Q: What is the target, and where does the binder sit?

A: It is coiled-coil-helix-coiled-coil-helix domain-containing protein 7 from Pancrustacea, possibly just one domain of it. A nanobody sits against a mostly helical site. All structures and outcomes here are computed predictions, with nothing measured experimentally.

Q: Here is the target sequence: MPRNQNAEQDNPCLKEQELSFKCLNKNNFDRDKCEIYFANYNNCKEFWNKVKTERRAKGIAPYLPPLEERDGIKAEYMKGKPQQS

And the starting nanobody, numbered sequentially along its chain: QVQLQESGGGLVQAGGSLRLSCTTSGRTSSVNVMSWFRQAPGEEREFVGAIILEVDTTYYADSVKGRFTISRDNAKNTFYLQMNSLKTEDTAVYYCAAGRLLEFIDIPLNYDYWGQGTQVTVSS

Co-folded model of the target and the binder:
């Protein structure tokens, strides 16, 4: 749906934000039960802010990548991500 | 430790339907996401869909949206993928996966536990 694509273009963390609200609604707004959802949303925002900052430094516009490029950017990040164990 | 076992794969004609099952066992209290991935020969594992267990919210890859449905039966510790309107392009080994992190639920490296896979072959 075009309306959904426009929202995702502007907010790459839309799904993560929505999950946080669903957790709050299910848990009678008990924030302690939803900490992993808030962390997920914050990590998403930090990730895409880092991507935008790197693209701005390189002069690659648009600084927020288009929808079709985002899956590839996430996949490359995960390939380079250090494992904890 | 979480163990996953897929079943229900097989040969089906294009346009047909098939239901895959994934039975879970072990220490599942830390699992927050269950997902299906698939892998065709020579390709990387491709996201099919996921369910966020606490909130029962599902997500699907665009290529299967409207045709595939994820569900679960907590009493049987079983996670399902109902596949309708199958196409030859759906031919792959299907894997269930379980993870603790909600981040990047469509990326295979984010998942801690995997089943052995079940073959689905869609003939024309």
């Amino acid at each position: 749906m075009p309306r959904n694509q426009n929202a995702e273009q502007d907010n790459p963390c839309l799904k993560e934000q929505e999950l946080s609200f669903k957790c709050l609604n299910k848990n009678n707004f008990d924030r302690d039960k939803c900490e992993i959802y808030f962390a997920n949303y914050n990590n998403c925002k930090e990730f895409w802010n880092k991507v935008k900052t790197e693209r701005r430094a390189k002069g690659i516009a648009p600084y927020l990548p288009p929808l079709e490029e985002r899956d590839g950017i996430k996949a490359e990040y995960m390939k380079g991500k250090p494992q904890q164990s | 430790q979480v163990q996953l076992q897929e079943s229900g794969g097989g040969l089906v004609q294009a346009g047909g339907s098939l239901r895959l099952s994934c039975t879970t066992s072990g220490r599942t209290s830390s699992v927050n996401v269950m997902s299906w991935f698939r892998q065709a020969p020579g390709e990387e594992r491709e996201f099919v869909g996921a369910i966020i267990l606490e909130v029962d919210t599902t997500y699907y890859a665009d290529s299967v949206k409207g045709r595939f449905t994820i569900s679960r039966d907590n009493a049987k510790n079983t996670f399902y993928l109902q596949m309708n309107s199958l196409k030859t392009e759906d031919t792959a080994v299907y894997y269930c996966a379980a993870g603790r992190l909600l981040e990047f639920i469509d990326i295979p490296l984010n998942y801690d536990y995997w089943g052995q896979g079940t073959q689905v072959t869609v003939s024309s």

The first step is Y59L, in the binder's CDR2, where tyrosine rests on target K15 and L19. What happens?

A: Predicted binding is reduced, so the start remains the running best. Leucine finds no lasting contact, probably because it lacks the ring's reach and broad face.

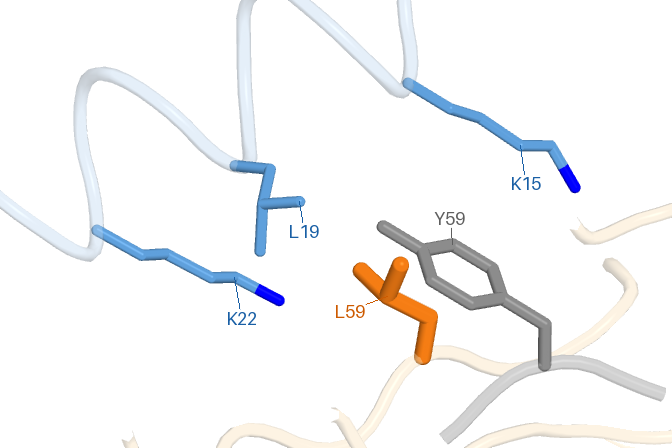
Y59L beside target K15, L19 and K22, with the old side chain gray, the new one orange and target residues blue. Only one of the repeated predictions is pictured each time, with dashes for its possible hydrogen bonds; only those that persist from model to model count as bonds in the text.

Q: In CDR3, F104 nestles among target F47, K74, Y77 and M78. How does F104I fare?

A: It is far inferior by the score, and the nanobody can no longer be placed reliably. Isoleucine may be unable to fill this partly aromatic pocket.

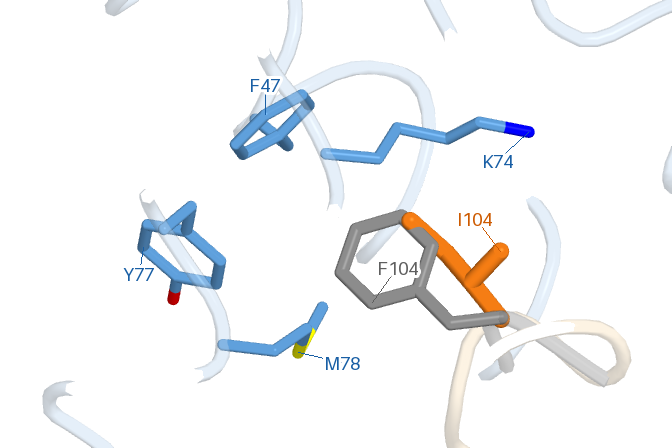
F104I among target F47, K74, Y77 and M78.

Q: What about E54L+L109Y? In CDR2, E54 lies against target Y37, hydrogen-bonds to it and N27, and has a backbone hydrogen bond with K26. In CDR3, L109 touches target M78 and K79.

A: The modelled interface deteriorates sharply. No dependable arrangement emerges, and this step alone cannot separate the two mutations.

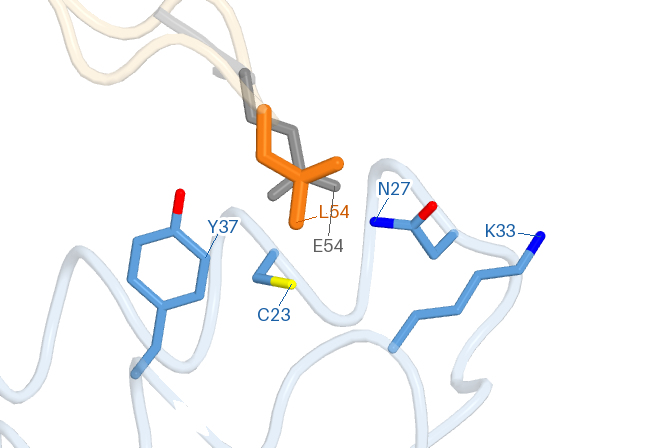
E54L near target C23, N27, K33 and Y37.

Q: And F104L, replacing the ring that meets target F47, K74, Y77 and M78?

A: Predicted binding is greatly reduced, with the binder's position uncertain. Leucine branches differently from isoleucine yet also fails, suggesting that hydrophobicity alone is insufficient.

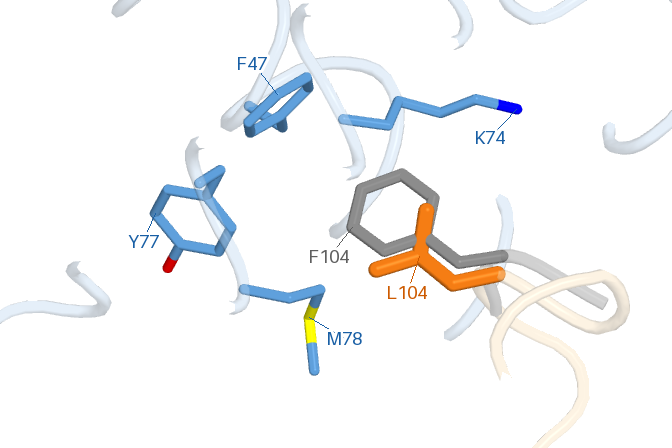
F104L with target F47, K74, Y77 and M78.

Q: What does E54L do alone, at the position bonded to target K26, N27 and Y37?

A: It is far inferior to the running best by the score. Placement is again unreliable, so E54L is damaging even without L109Y. The likely cost is the loss of glutamate's side-chain hydrogen bonds.

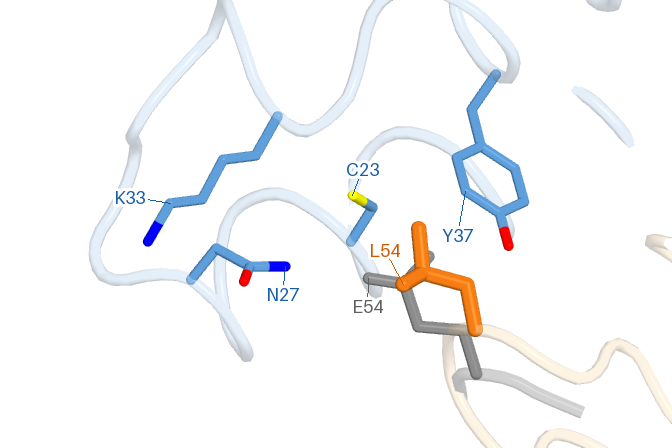
E54L alongside target C23, N27, K33 and Y37.

Q: Next is I52V+L109G. In CDR2, I52 touches target L19 and Y37, while CDR3's L109 leans on target M78 and K79. What follows?

A: The modelled interface improves, and both mutations enter the running best. V52 keeps only L19, and G109 just grazes M78. Binder L102 gains a backbone hydrogen bond with target N40, I107 reaches target D71, and T57 trades its hydrogen bond to target K22 for packing. Smaller side chains may let the loops settle better, though neither mutation can be credited alone.

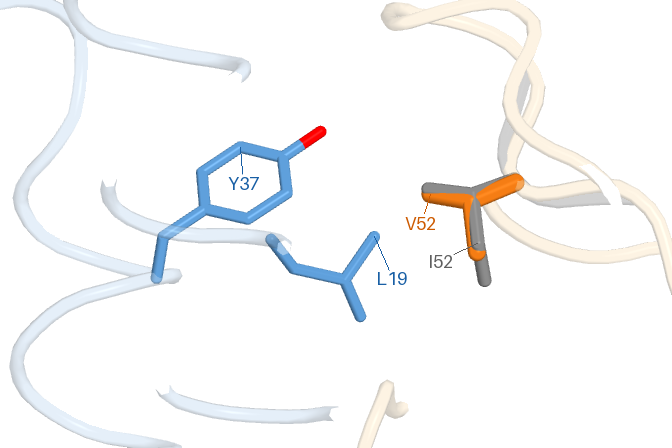
I52V beside target L19 and Y37.

Q: In CDR1, N32 only brushes target I36. How does N32M compare?

A: It is superior by the score and is carried forward. Methionine makes only faint contact with target Y37. Elsewhere, binder D106 gains a salt bridge to target K15, while L102 leaves target I36. The benefit may be indirect, since methionine's own contact explains little.

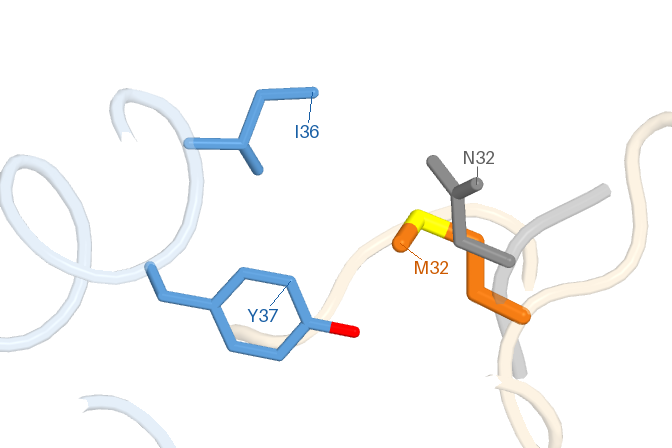
N32M near target I36 and Y37.

Q: CDR3's I107 now lies against target D71, K74, A75 and M78. What does I107L do?

A: Predicted binding is reduced. Leucine retains only K74, although binder M32 settles against target Y37. Isoleucine's branching near the backbone seems to fit this helix face better.

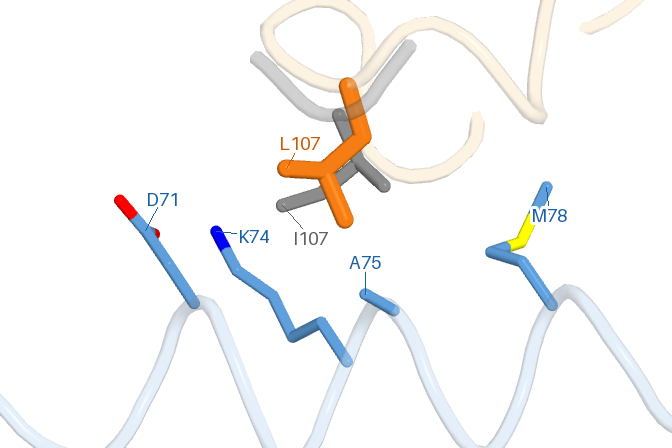
I107L against target D71, K74, A75 and M78.

Q: And L102F, where the CDR3 leucine rests on target Y37 and N40?

A: The modelled interface deteriorates. Phenylalanine merely skims target N40 and K81. Also lost are binder E103's hydrogen bond to target Y77, D106's salt bridge to target K15, and I107's contact with target D71. The larger ring probably fits poorly and disturbs the loop.

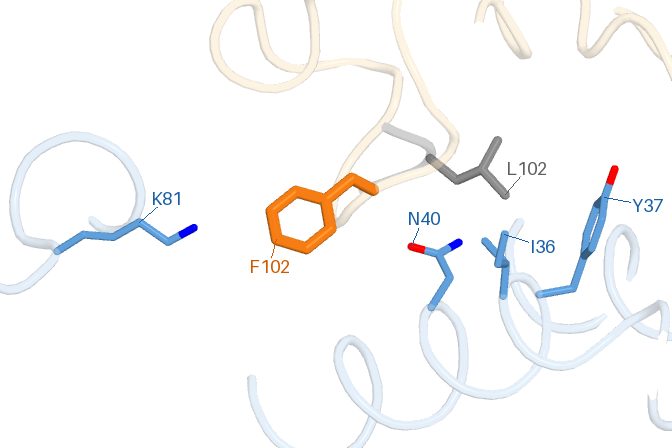
L102F with target I36, Y37, N40 and K81.

Q: What comes of F104V, in the pocket formed by target F47, K74, Y77 and M78?

A: By the score it is far inferior, and no trustworthy binding geometry appears. With valine, leucine and isoleucine all failing, the pocket seems to need a large, flat aromatic group.

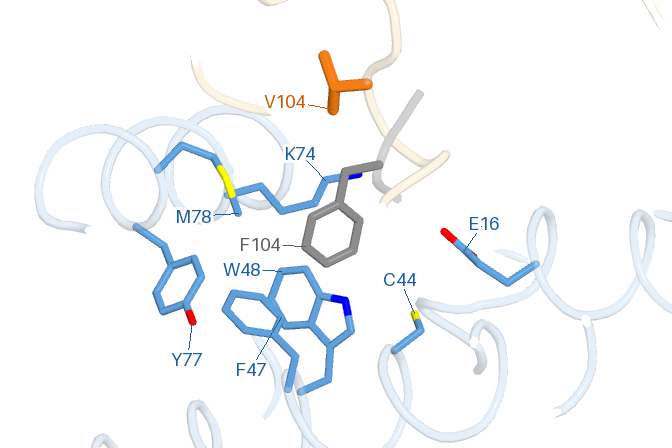
F104V amid target residues including F47, W48, K74, Y77 and M78.

Q: In the running best, E54 both touches and hydrogen-bonds to target Y37. How about E54V?

A: Predicted binding is heavily reduced, and the nanobody has no well-defined placement. Like leucine, valine has a side chain that cannot accept a hydrogen bond, which again points to a polar requirement.

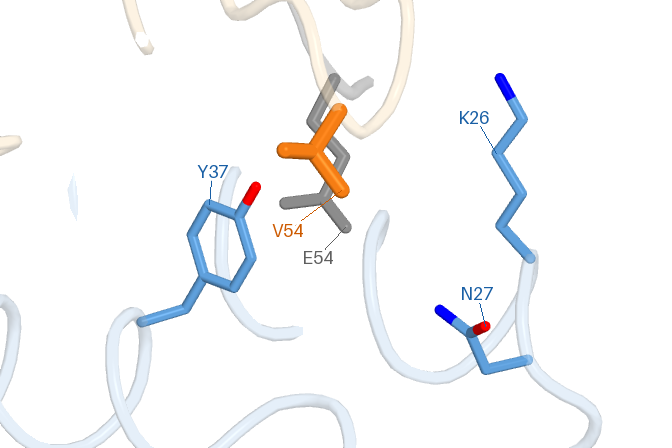
E54V near target K26, N27 and Y37.

Q: What about I107W, replacing the isoleucine on target D71, K74, A75 and M78?

A: The modelled interface deteriorates severely. Tryptophan holds only M78. Binder M32 gains contact with target Y37, but E103 loses its bond to target Y77, and D106 its bridge to target K15. Together with I107L, this suggests a spot that selects for shape and has little room for bulk.

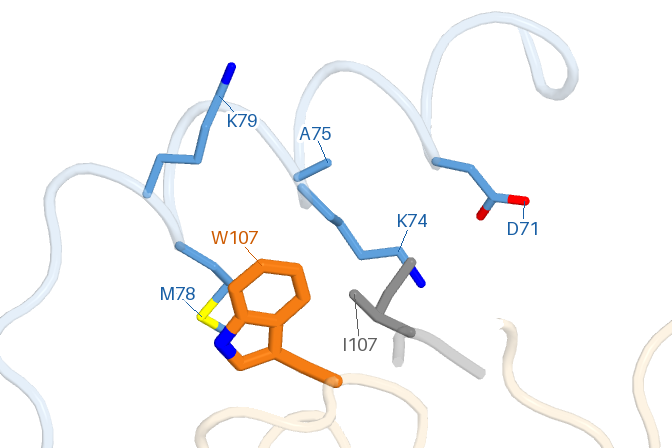
I107W beside target D71, K74, A75, M78 and K79.

Q: CDR3's L101 has no persistent contact with the target. What happens with L101G?

A: Predicted binding is improved, making this the running best. Glycine has no lasting contact either, so contacts do not explain the gain. It might let the loop bend more comfortably.

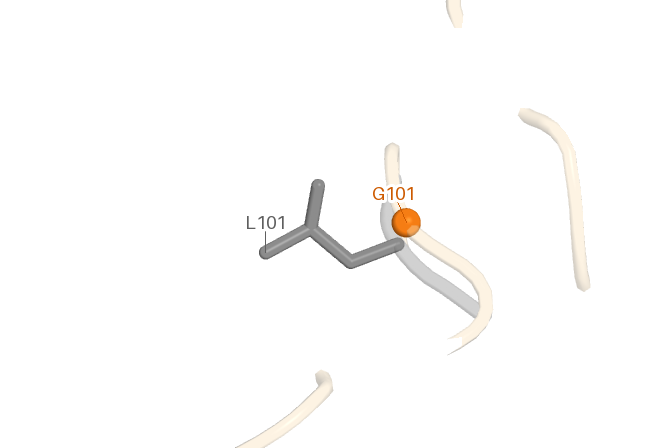
L101G, with no target residue close enough to be drawn.

Q: Consider L102T+E103Y in CDR3. L102 touches target Y37 and N40, with a backbone hydrogen bond to N40. E103 hydrogen-bonds to target Y77, rests on M78 and forms a salt bridge with K81. How does the pair do?

A: It is far inferior by the score, and the nanobody shifts. T102 hydrogen-bonds to target E16 and N40 and touches L19. Y103 meets target N43 and C44, with a backbone bond to E16. Despite some new contacts elsewhere, CDR2 loses links from E54 to target Y37, T57 to K22 and Y59 to L19, and binder R72 approaches the similarly positive target K26. The new contacts apparently cannot repay these costs, though each mutation's share is unknown.

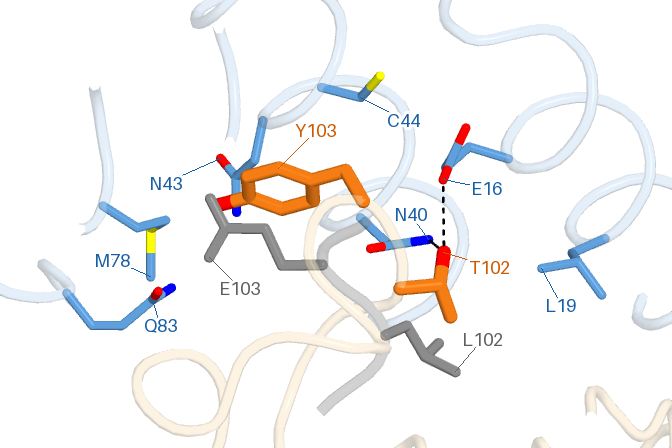
L102T+E103Y with target residues including E16, L19, N40, N43, C44 and M78.

Q: CDR2's V55 sits on target K22 and C23. What does V55Y bring?

A: Predicted binding is reduced. Tyrosine keeps both contacts, adds target K26 and Y37, and hydrogen-bonds to N27, but binder L102 stops packing against target N40. A local gain may come at the expense of CDR3's fit.

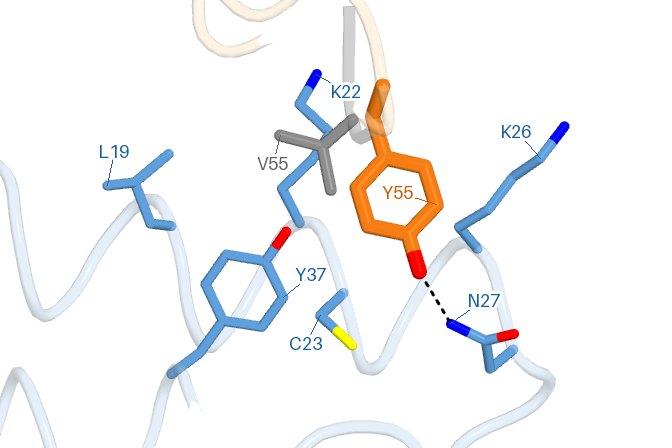
V55Y near target L19, K22, C23, K26, N27 and Y37.

Q: And L102W+E103W, replacing the leucine on target Y37 and N40 and the glutamate on target Y77, M78 and K81?

A: The modelled interface deteriorates drastically, leaving no credible placement. Adjacent tryptophans may crowd the site, and glutamate's charge is gone, but the effects cannot be separated.

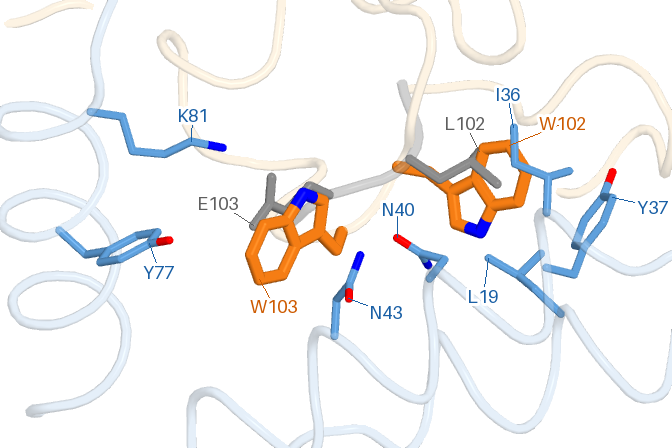
L102W+E103W among target residues including Y37, N40, Y77 and K81.

Q: Which design is best overall?

A: The one carrying N32M+I52V+L101G+L109G. It is far superior to the start by the score, and its interface is predicted with confidence.

Its sequence is: QVQLQESGGGLVQAGGSLRLSCTTSGRTSSVMVMSWFRQAPGEEREFVGAIVLEVDTTYYADSVKGRFTISRDNAKNTFYLQMNSLKTEDTAVYYCAAGRGLEFIDIPGNYDYWGQGTQVTVSS

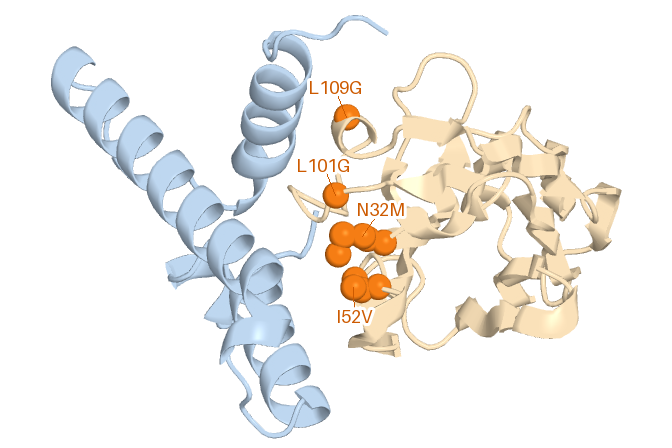
The whole final complex, with the target pale blue, the binder pale orange and side chains that differ from the start as orange spheres.

Q: What does this target want from a binder?

A: In CDR3, the predictions favor an aromatic F104 against target F47, K74, Y77 and M78, a compact, branched I107 along the helix from D71 to M78, and a medium-sized L102 on Y37 and N40. Acidic residues complement the target's lysines, with E103 pairing with K81 and D106 with K15 and K74. Neither acid is mutated alone, however, and D106 also lies near the negative target D71.

In CDR2, they favor a hydrogen-bonding E54 at target Y37, an aromatic Y59 over K15 and L19, and a small V55 on K22 and C23. They also prefer binder M32, G101 and the combination of V52 with G109, possibly for indirect reasons.

They argue against aliphatic replacements for binder F104 or Y59, nonpolar ones for E54, reshaping I107, and bulky rings at 55, 102 or 107, even when a ring adds contacts of its own.